# Editing a minibinder against the sensor protein ArcB

The binder covered a mostly helical surface of ArcB, the aerobic respiration control sensor protein of Pirellula sp. SH-Sr6A. Hydrophobic side chains formed the middle of this patch, with polar and charged ones around its rim. The 67-residue binder met it mainly through its first and third helices.

Target sequence: MLHNAMPSTTSHPVFHDSEDRTAINLDILSKHCQGNMAFSLALMQELENSAENHLETIRSHAEFQNLSGVGEAAHSLKGAAAILGAEHLAELAERIESGSAEGNRDRIKILIQELDVELSRCLEQILQIRTNGQVSPSGPQ

Starting binder: MSEEEQERIAQLGGRLFRAFVNGNDEELEELAEEIEERTKNHPKLYIAYVALKDLIEEEKKKDEEKQ

Predicted complex (target, then binder):
Amino acid sequence: MLHNAMPSTTSHPVFHDSEDRTAINLDILSKHCQGNMAFSLALMQELENSAENHLETIRSHAEFQNLSGVGEAAHSLKGAAAILGAEHLAELAERIESGSAEGNRDRIKILIQELDVELSRCLEQILQIRTNGQVSPSGPQ
Amino acid sequence: MSEEEQERIAQLGGRLFRAFVNGNDEELEELAEEIEERTKNHPKLYIAYVALKDLIEEEKKKDEEKQ
């Protein structure tokens, strides 16, 4: 049987680690855009349009052992994530950048997998916002 | 100003953000000039644009400080 395609609802965020927070902190994004919804949506759309390319660029550089390329691509993603309020995505990008500077290829490979998961969380949230018109920072409704 | 024009200006803001992400300083400058011209008579949009521009400049400063 196919899974239900409806997004699941989350009742409450809790004071646990980063796993319990939304991928994009909508309070940060709203503040960065001075409460302008059209700008907030445009920024989210730009991440949505570029996410696969960001990931593939990092993967390609890592595959070809181009550590400076990994670092540059991760640095670029970190800046984008920070402006968008994607705190965990920015943290993962920073750790990939650090790993490239240290030459730690095994750690980079692991972090790229985590980056993929977190990018997917960001994209799912953006899709939910586009279909429901929600920009609320407190999670579901 | 029409909702369509507001949306077009917001999309230019998105492209400004993309130019920053791609490190395309030339495109960044060109887009900033266009957005400023389109928003100069629309205070609400101008304020949003300036806030985004300031954030981009702040992030660029962090990049320079890592050196």

Every structure here was computed, and every reported effect came from a prediction of the interface, with nothing measured. Each design was made by editing the best binder so far, called the parent. All edits refer to binder positions.

## F20L

In comparison to the parent, the binder carrying F20L showed a large loss of predicted affinity. F20, in helix 1, had rested against target I83, and with leucine the complex could not be modelled with confidence. Leucine is also hydrophobic, so the reach or flat shape of the ring probably mattered.

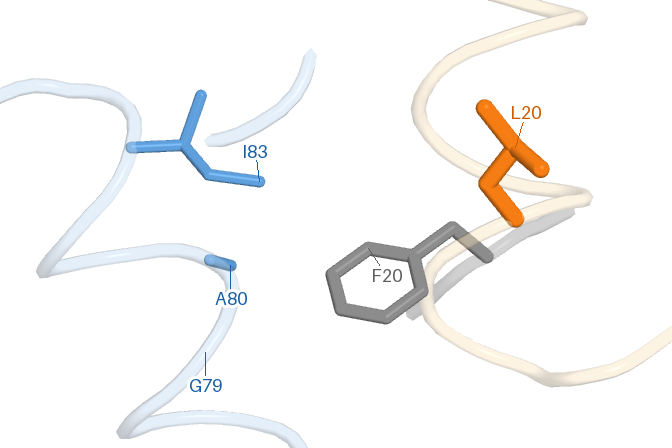
F20L near target G79, A80 and I83, with the old side chain in gray, the new one in orange and target residues in blue. Each close-up shows one of several predicted models, with close polar atoms joined by dashes; a bond that most other predictions lack is treated as absent in the text.

## R15L

With R15L, the predicted association seemed to hold. Arginine and leucine alike only grazed target E46 from helix 1, suggesting that the positive charge contributed little here. The parent was kept.

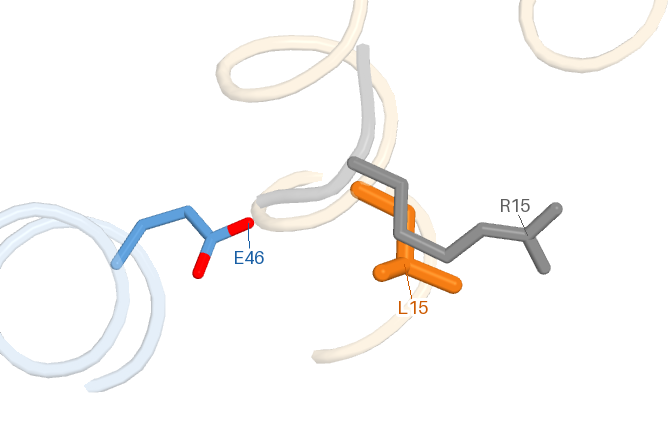
R15L and target E46.

## A51V

The predicted effect of A51V on binding was a reduction. A51, in helix 3, had lain against target Q34. Valine kept that contact and reached target H32, but binder A48 lost touch with target N36. The branched side chain may have nudged the helix away from the target's loop.

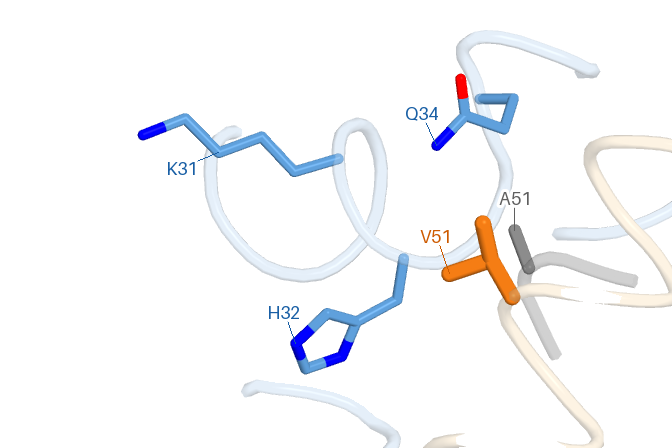
A51V beside target K31, H32 and Q34.

## F20W

Judged against the parent, F20W conferred diminished binding in the prediction. The phenylalanine had touched target I83, whereas the tryptophan design had no reliable placement. With both a smaller aliphatic group and a larger aromatic one faring worse, the site appeared selective for shape.

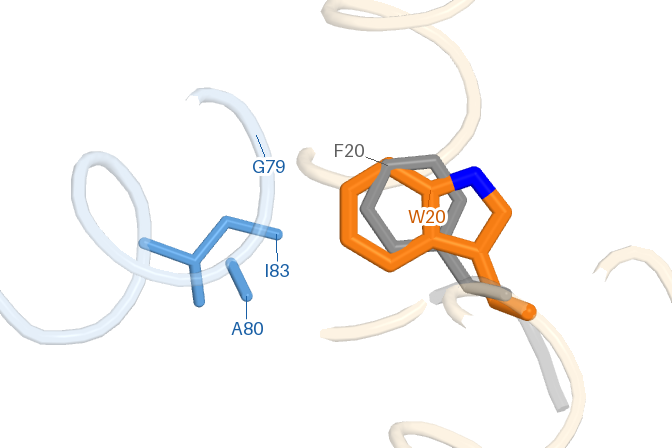
F20W with target G79, A80 and I83.

## I47Y

Predicted affinity after I47Y stood below that of the parent. Both residues merely brushed target Q34 from helix 3, but binder L52 no longer packed against target F39. The bulky ring may have shifted the helix without adding useful contact of its own.

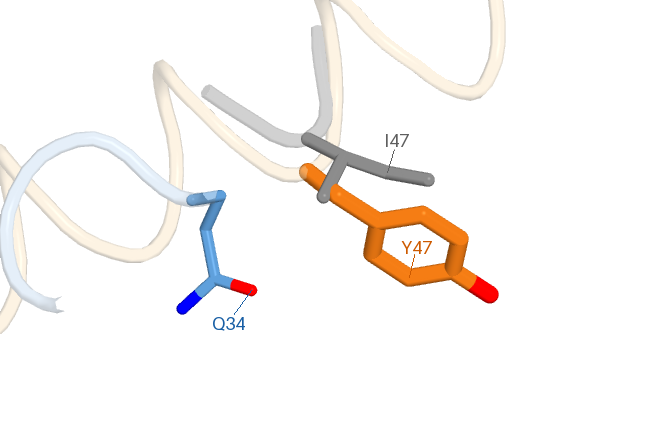
I47Y and target Q34.

## F17Y

In comparison to the parent, the F17Y binder showed a steep loss of predicted affinity. F17, in helix 1, had nestled among target L43, E46, A80 and I83, and the tyrosine design yielded no trustworthy complex. The added hydroxyl probably lacked room or a hydrogen-bond partner in this largely nonpolar pocket.

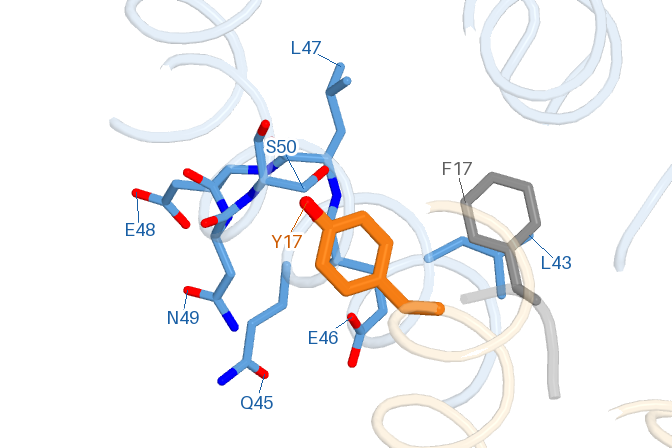
F17Y, laid onto the parent's pose, near target L43, Q45, E46 and their neighbours.

## A51L

With A51L, the modelled association seemed to deteriorate sharply. Alanine had fitted against target Q34, while leucine left the binder's position uncertain. Together with the milder loss for valine, this suggested a tight space that penalized hydrophobic bulk.

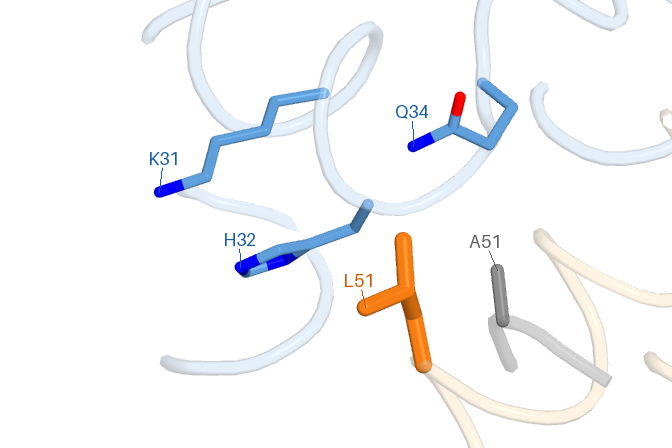
A51L beside target K31, H32 and Q34.

## I47A

The predicted effect of I47A on binding was a large improvement. Alanine, like isoleucine, made only glancing contact with target Q34, so the contacts did not explain the gain. Alanine favors helices, and its small size may have let helix 3 settle better, consistent with the loss for tyrosine. This design became the parent.

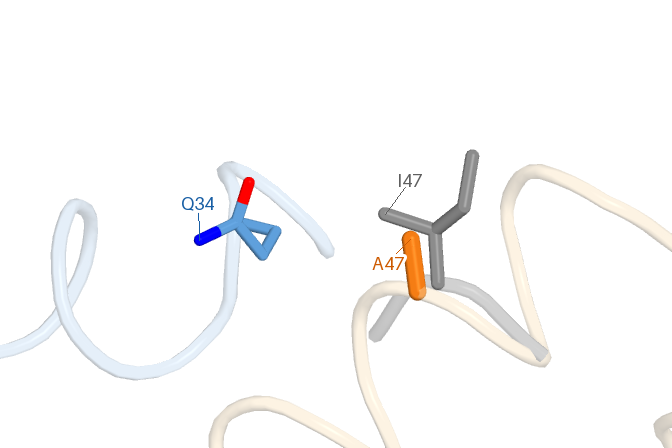
I47A and target Q34.

## A51S

Judged against the new parent, A51S conferred improved predicted binding. Serine preserved alanine's packing on target Q34 and added a hydrogen bond to the backbone of target H32. It was apparently small enough to fit where valine and leucine had fared poorly, while offering a hydroxyl to the exposed backbone. A51S was carried forward with I47A.

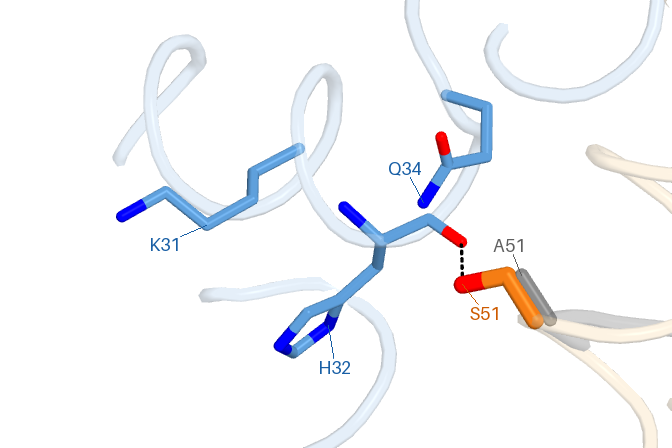
A51S beside target K31, H32 and Q34.

## E59P

Predicted affinity after E59P stood far below that of the parent. E59, in helix 3, had leaned on target I83, and proline made no lasting contact. Further along, binder K66 lost its salt bridge to target E97, as well as its unfavorable proximity to target K78. Proline lacks the backbone hydrogen that a helix needs, so it probably distorted the end of helix 3.

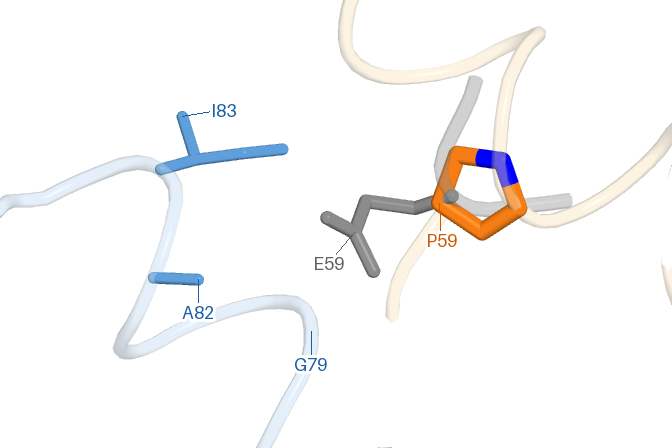
E59P near target G79, A82 and I83.

## D63S

In comparison to the parent, the binder carrying D63S showed essentially no change in predicted affinity. Late in helix 3, serine both touched and hydrogen-bonded to target H75, as aspartate had. The negative charge seemed dispensable, but the edit brought no gain and was not kept.

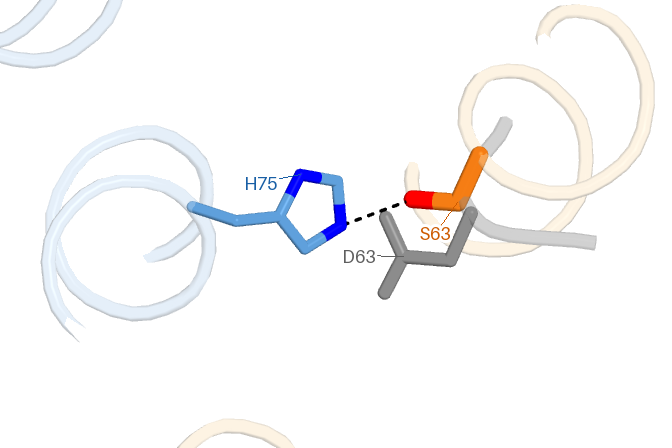
D63S and target H75.

## L55V

With L55V, the predicted association seemed to improve. Valine retained leucine's contacts with target H32 and I83. Elsewhere in helix 3, binder S51 gained a hydrogen bond to the backbone of target K31, and binder L52 formed a backbone-to-backbone bond with target H32. The shorter side chain plausibly allowed a closer approach. L55V joined I47A and A51S in the parent.

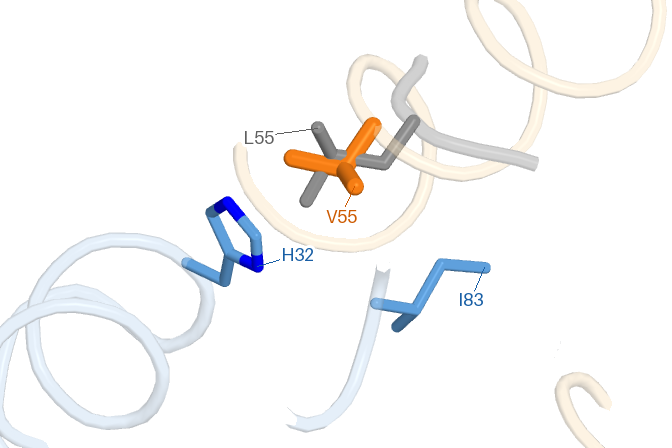
L55V with target H32 and I83.

## F20L on the current parent

The predicted effect of F20L on binding was a large reduction. In this parent, F20 lay against target G79 as well as I83, and leucine again gave no dependable model of the complex. Glycine has no side chain, so it may leave a flat patch that suits a phenyl ring. The gains in helix 3 did not make that ring expendable.

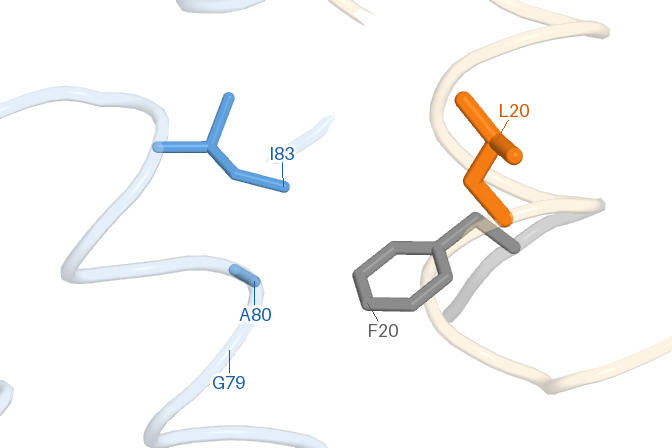
F20L in the current parent, near target G79, A80 and I83.

## A10V

Judged against the parent, A10V conferred weaker predicted binding. Both alanine and valine packed from helix 1 against target A38 and F39, but binder L45 lost its own contact with that phenylalanine. The extra methyl groups may have disturbed the close fit of both binder helices around the ring.

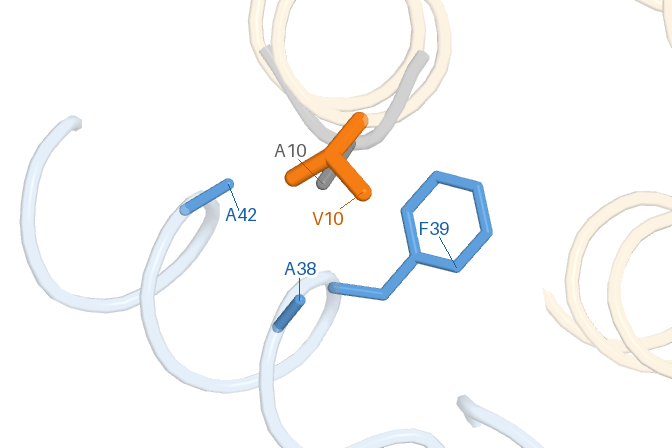
A10V with target A38, F39 and A42.

## G23E

Predicted affinity after G23E stood about level with that of the parent. Neither glycine nor glutamate at this loop position made persistent contact with the target, which probably explained why the new charge mattered so little. Glycine was retained.

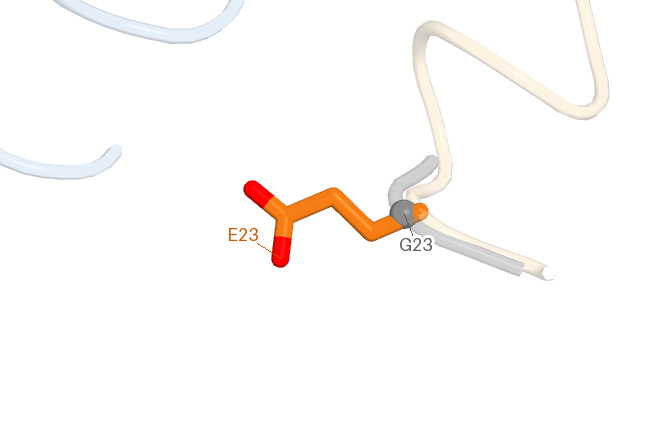
G23E, with no target residue close enough to be drawn.

## G14I

In comparison to the parent, the G14I binder showed a severe loss of predicted affinity. G14, in helix 1, had only skimmed target A42, L43 and E46, yet with isoleucine no convincing bound arrangement emerged. Glycine's value probably lay in leaving room for the two helices to approach.

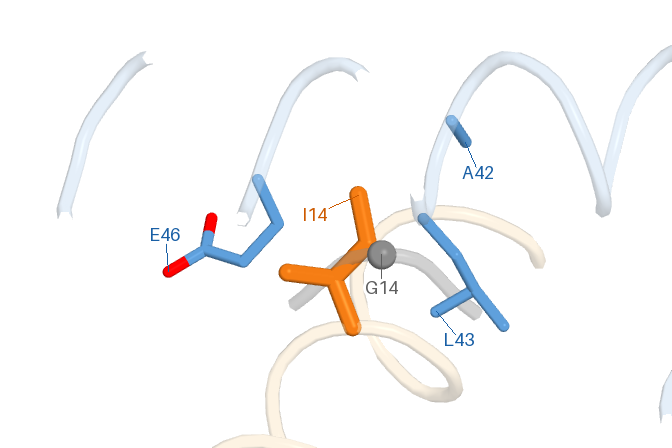
G14I facing target A42, L43 and E46.

## D63S on the current parent

With D63S, the modelled association seemed to hold. Serine kept aspartate's hydrogen bond to target H75, though this time it lost the packing contact. A small polar group appeared sufficient, and the parent stayed unchanged.

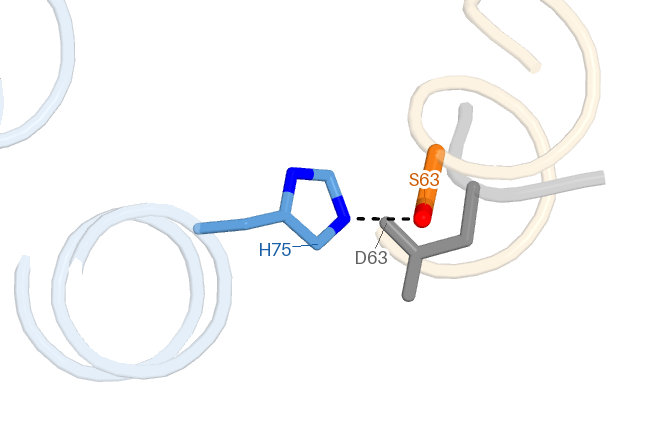
D63S in the current parent, with target H75.

## K66R

The predicted effect of K66R on binding was neutral. In the binder's tail, arginine preserved lysine's salt bridge to target E97 and added packing and a hydrogen bond with target H75. Extra contacts from an exposed, probably mobile end may have been worth little. The edit was not carried forward.

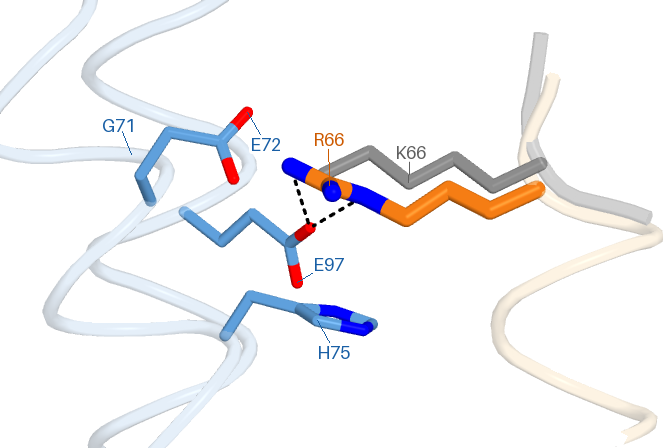
K66R near target G71, E72, H75 and E97.

## The final design

The best design combined I47A, A51S and L55V, all in helix 3. Its predicted binding was far better than that of the starting binder, and its interface was modelled with confidence.

Final binder: MSEEEQERIAQLGGRLFRAFVNGNDEELEELAEEIEERTKNHPKLYAAYVSLKDVIEEEKKKDEEKQ

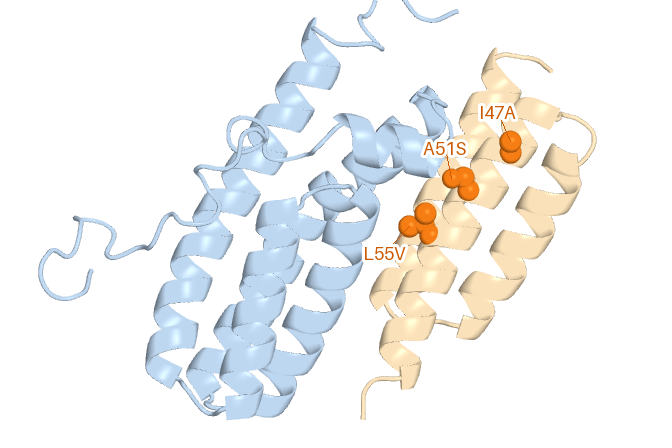
The whole final complex, with the target in pale blue, the binder in pale orange and the side chains that differ from the start as orange spheres.

## What this target wants from a binder

The predictions favored phenylalanine at binder positions 17 and 20. F17 sat among target L43, E46, A80, I83 and L84, while F20 covered target G79 and I83. Binder I9, A10, L45, A48 and L52 gathered around target F39, and binder V55, I56 and E59 added packing on target I83.

Where the proteins came close, the models preferred small side chains: alanine at binder positions 10 and 47, glycine at 14 and valine at 55. Position 51 did best with serine, whose hydroxyl could reach the backbone of target K31 and H32.

At the rim, binder Q11 paired with target Q45, R18 with target E46, and V21 with target S76 through a backbone hydrogen bond, though none was tested by an edit. Binder position 63 accepted aspartate or serine opposite target H75, and position 66 accepted lysine or arginine opposite target E97. The edits at 15 and 23 made little predicted difference.

The predictions argued against replacing either phenylalanine, adding bulk at binder positions 10, 14, 47 or 51, and placing proline within helix 3. They rewarded a close fit more consistently than extra side-chain contacts.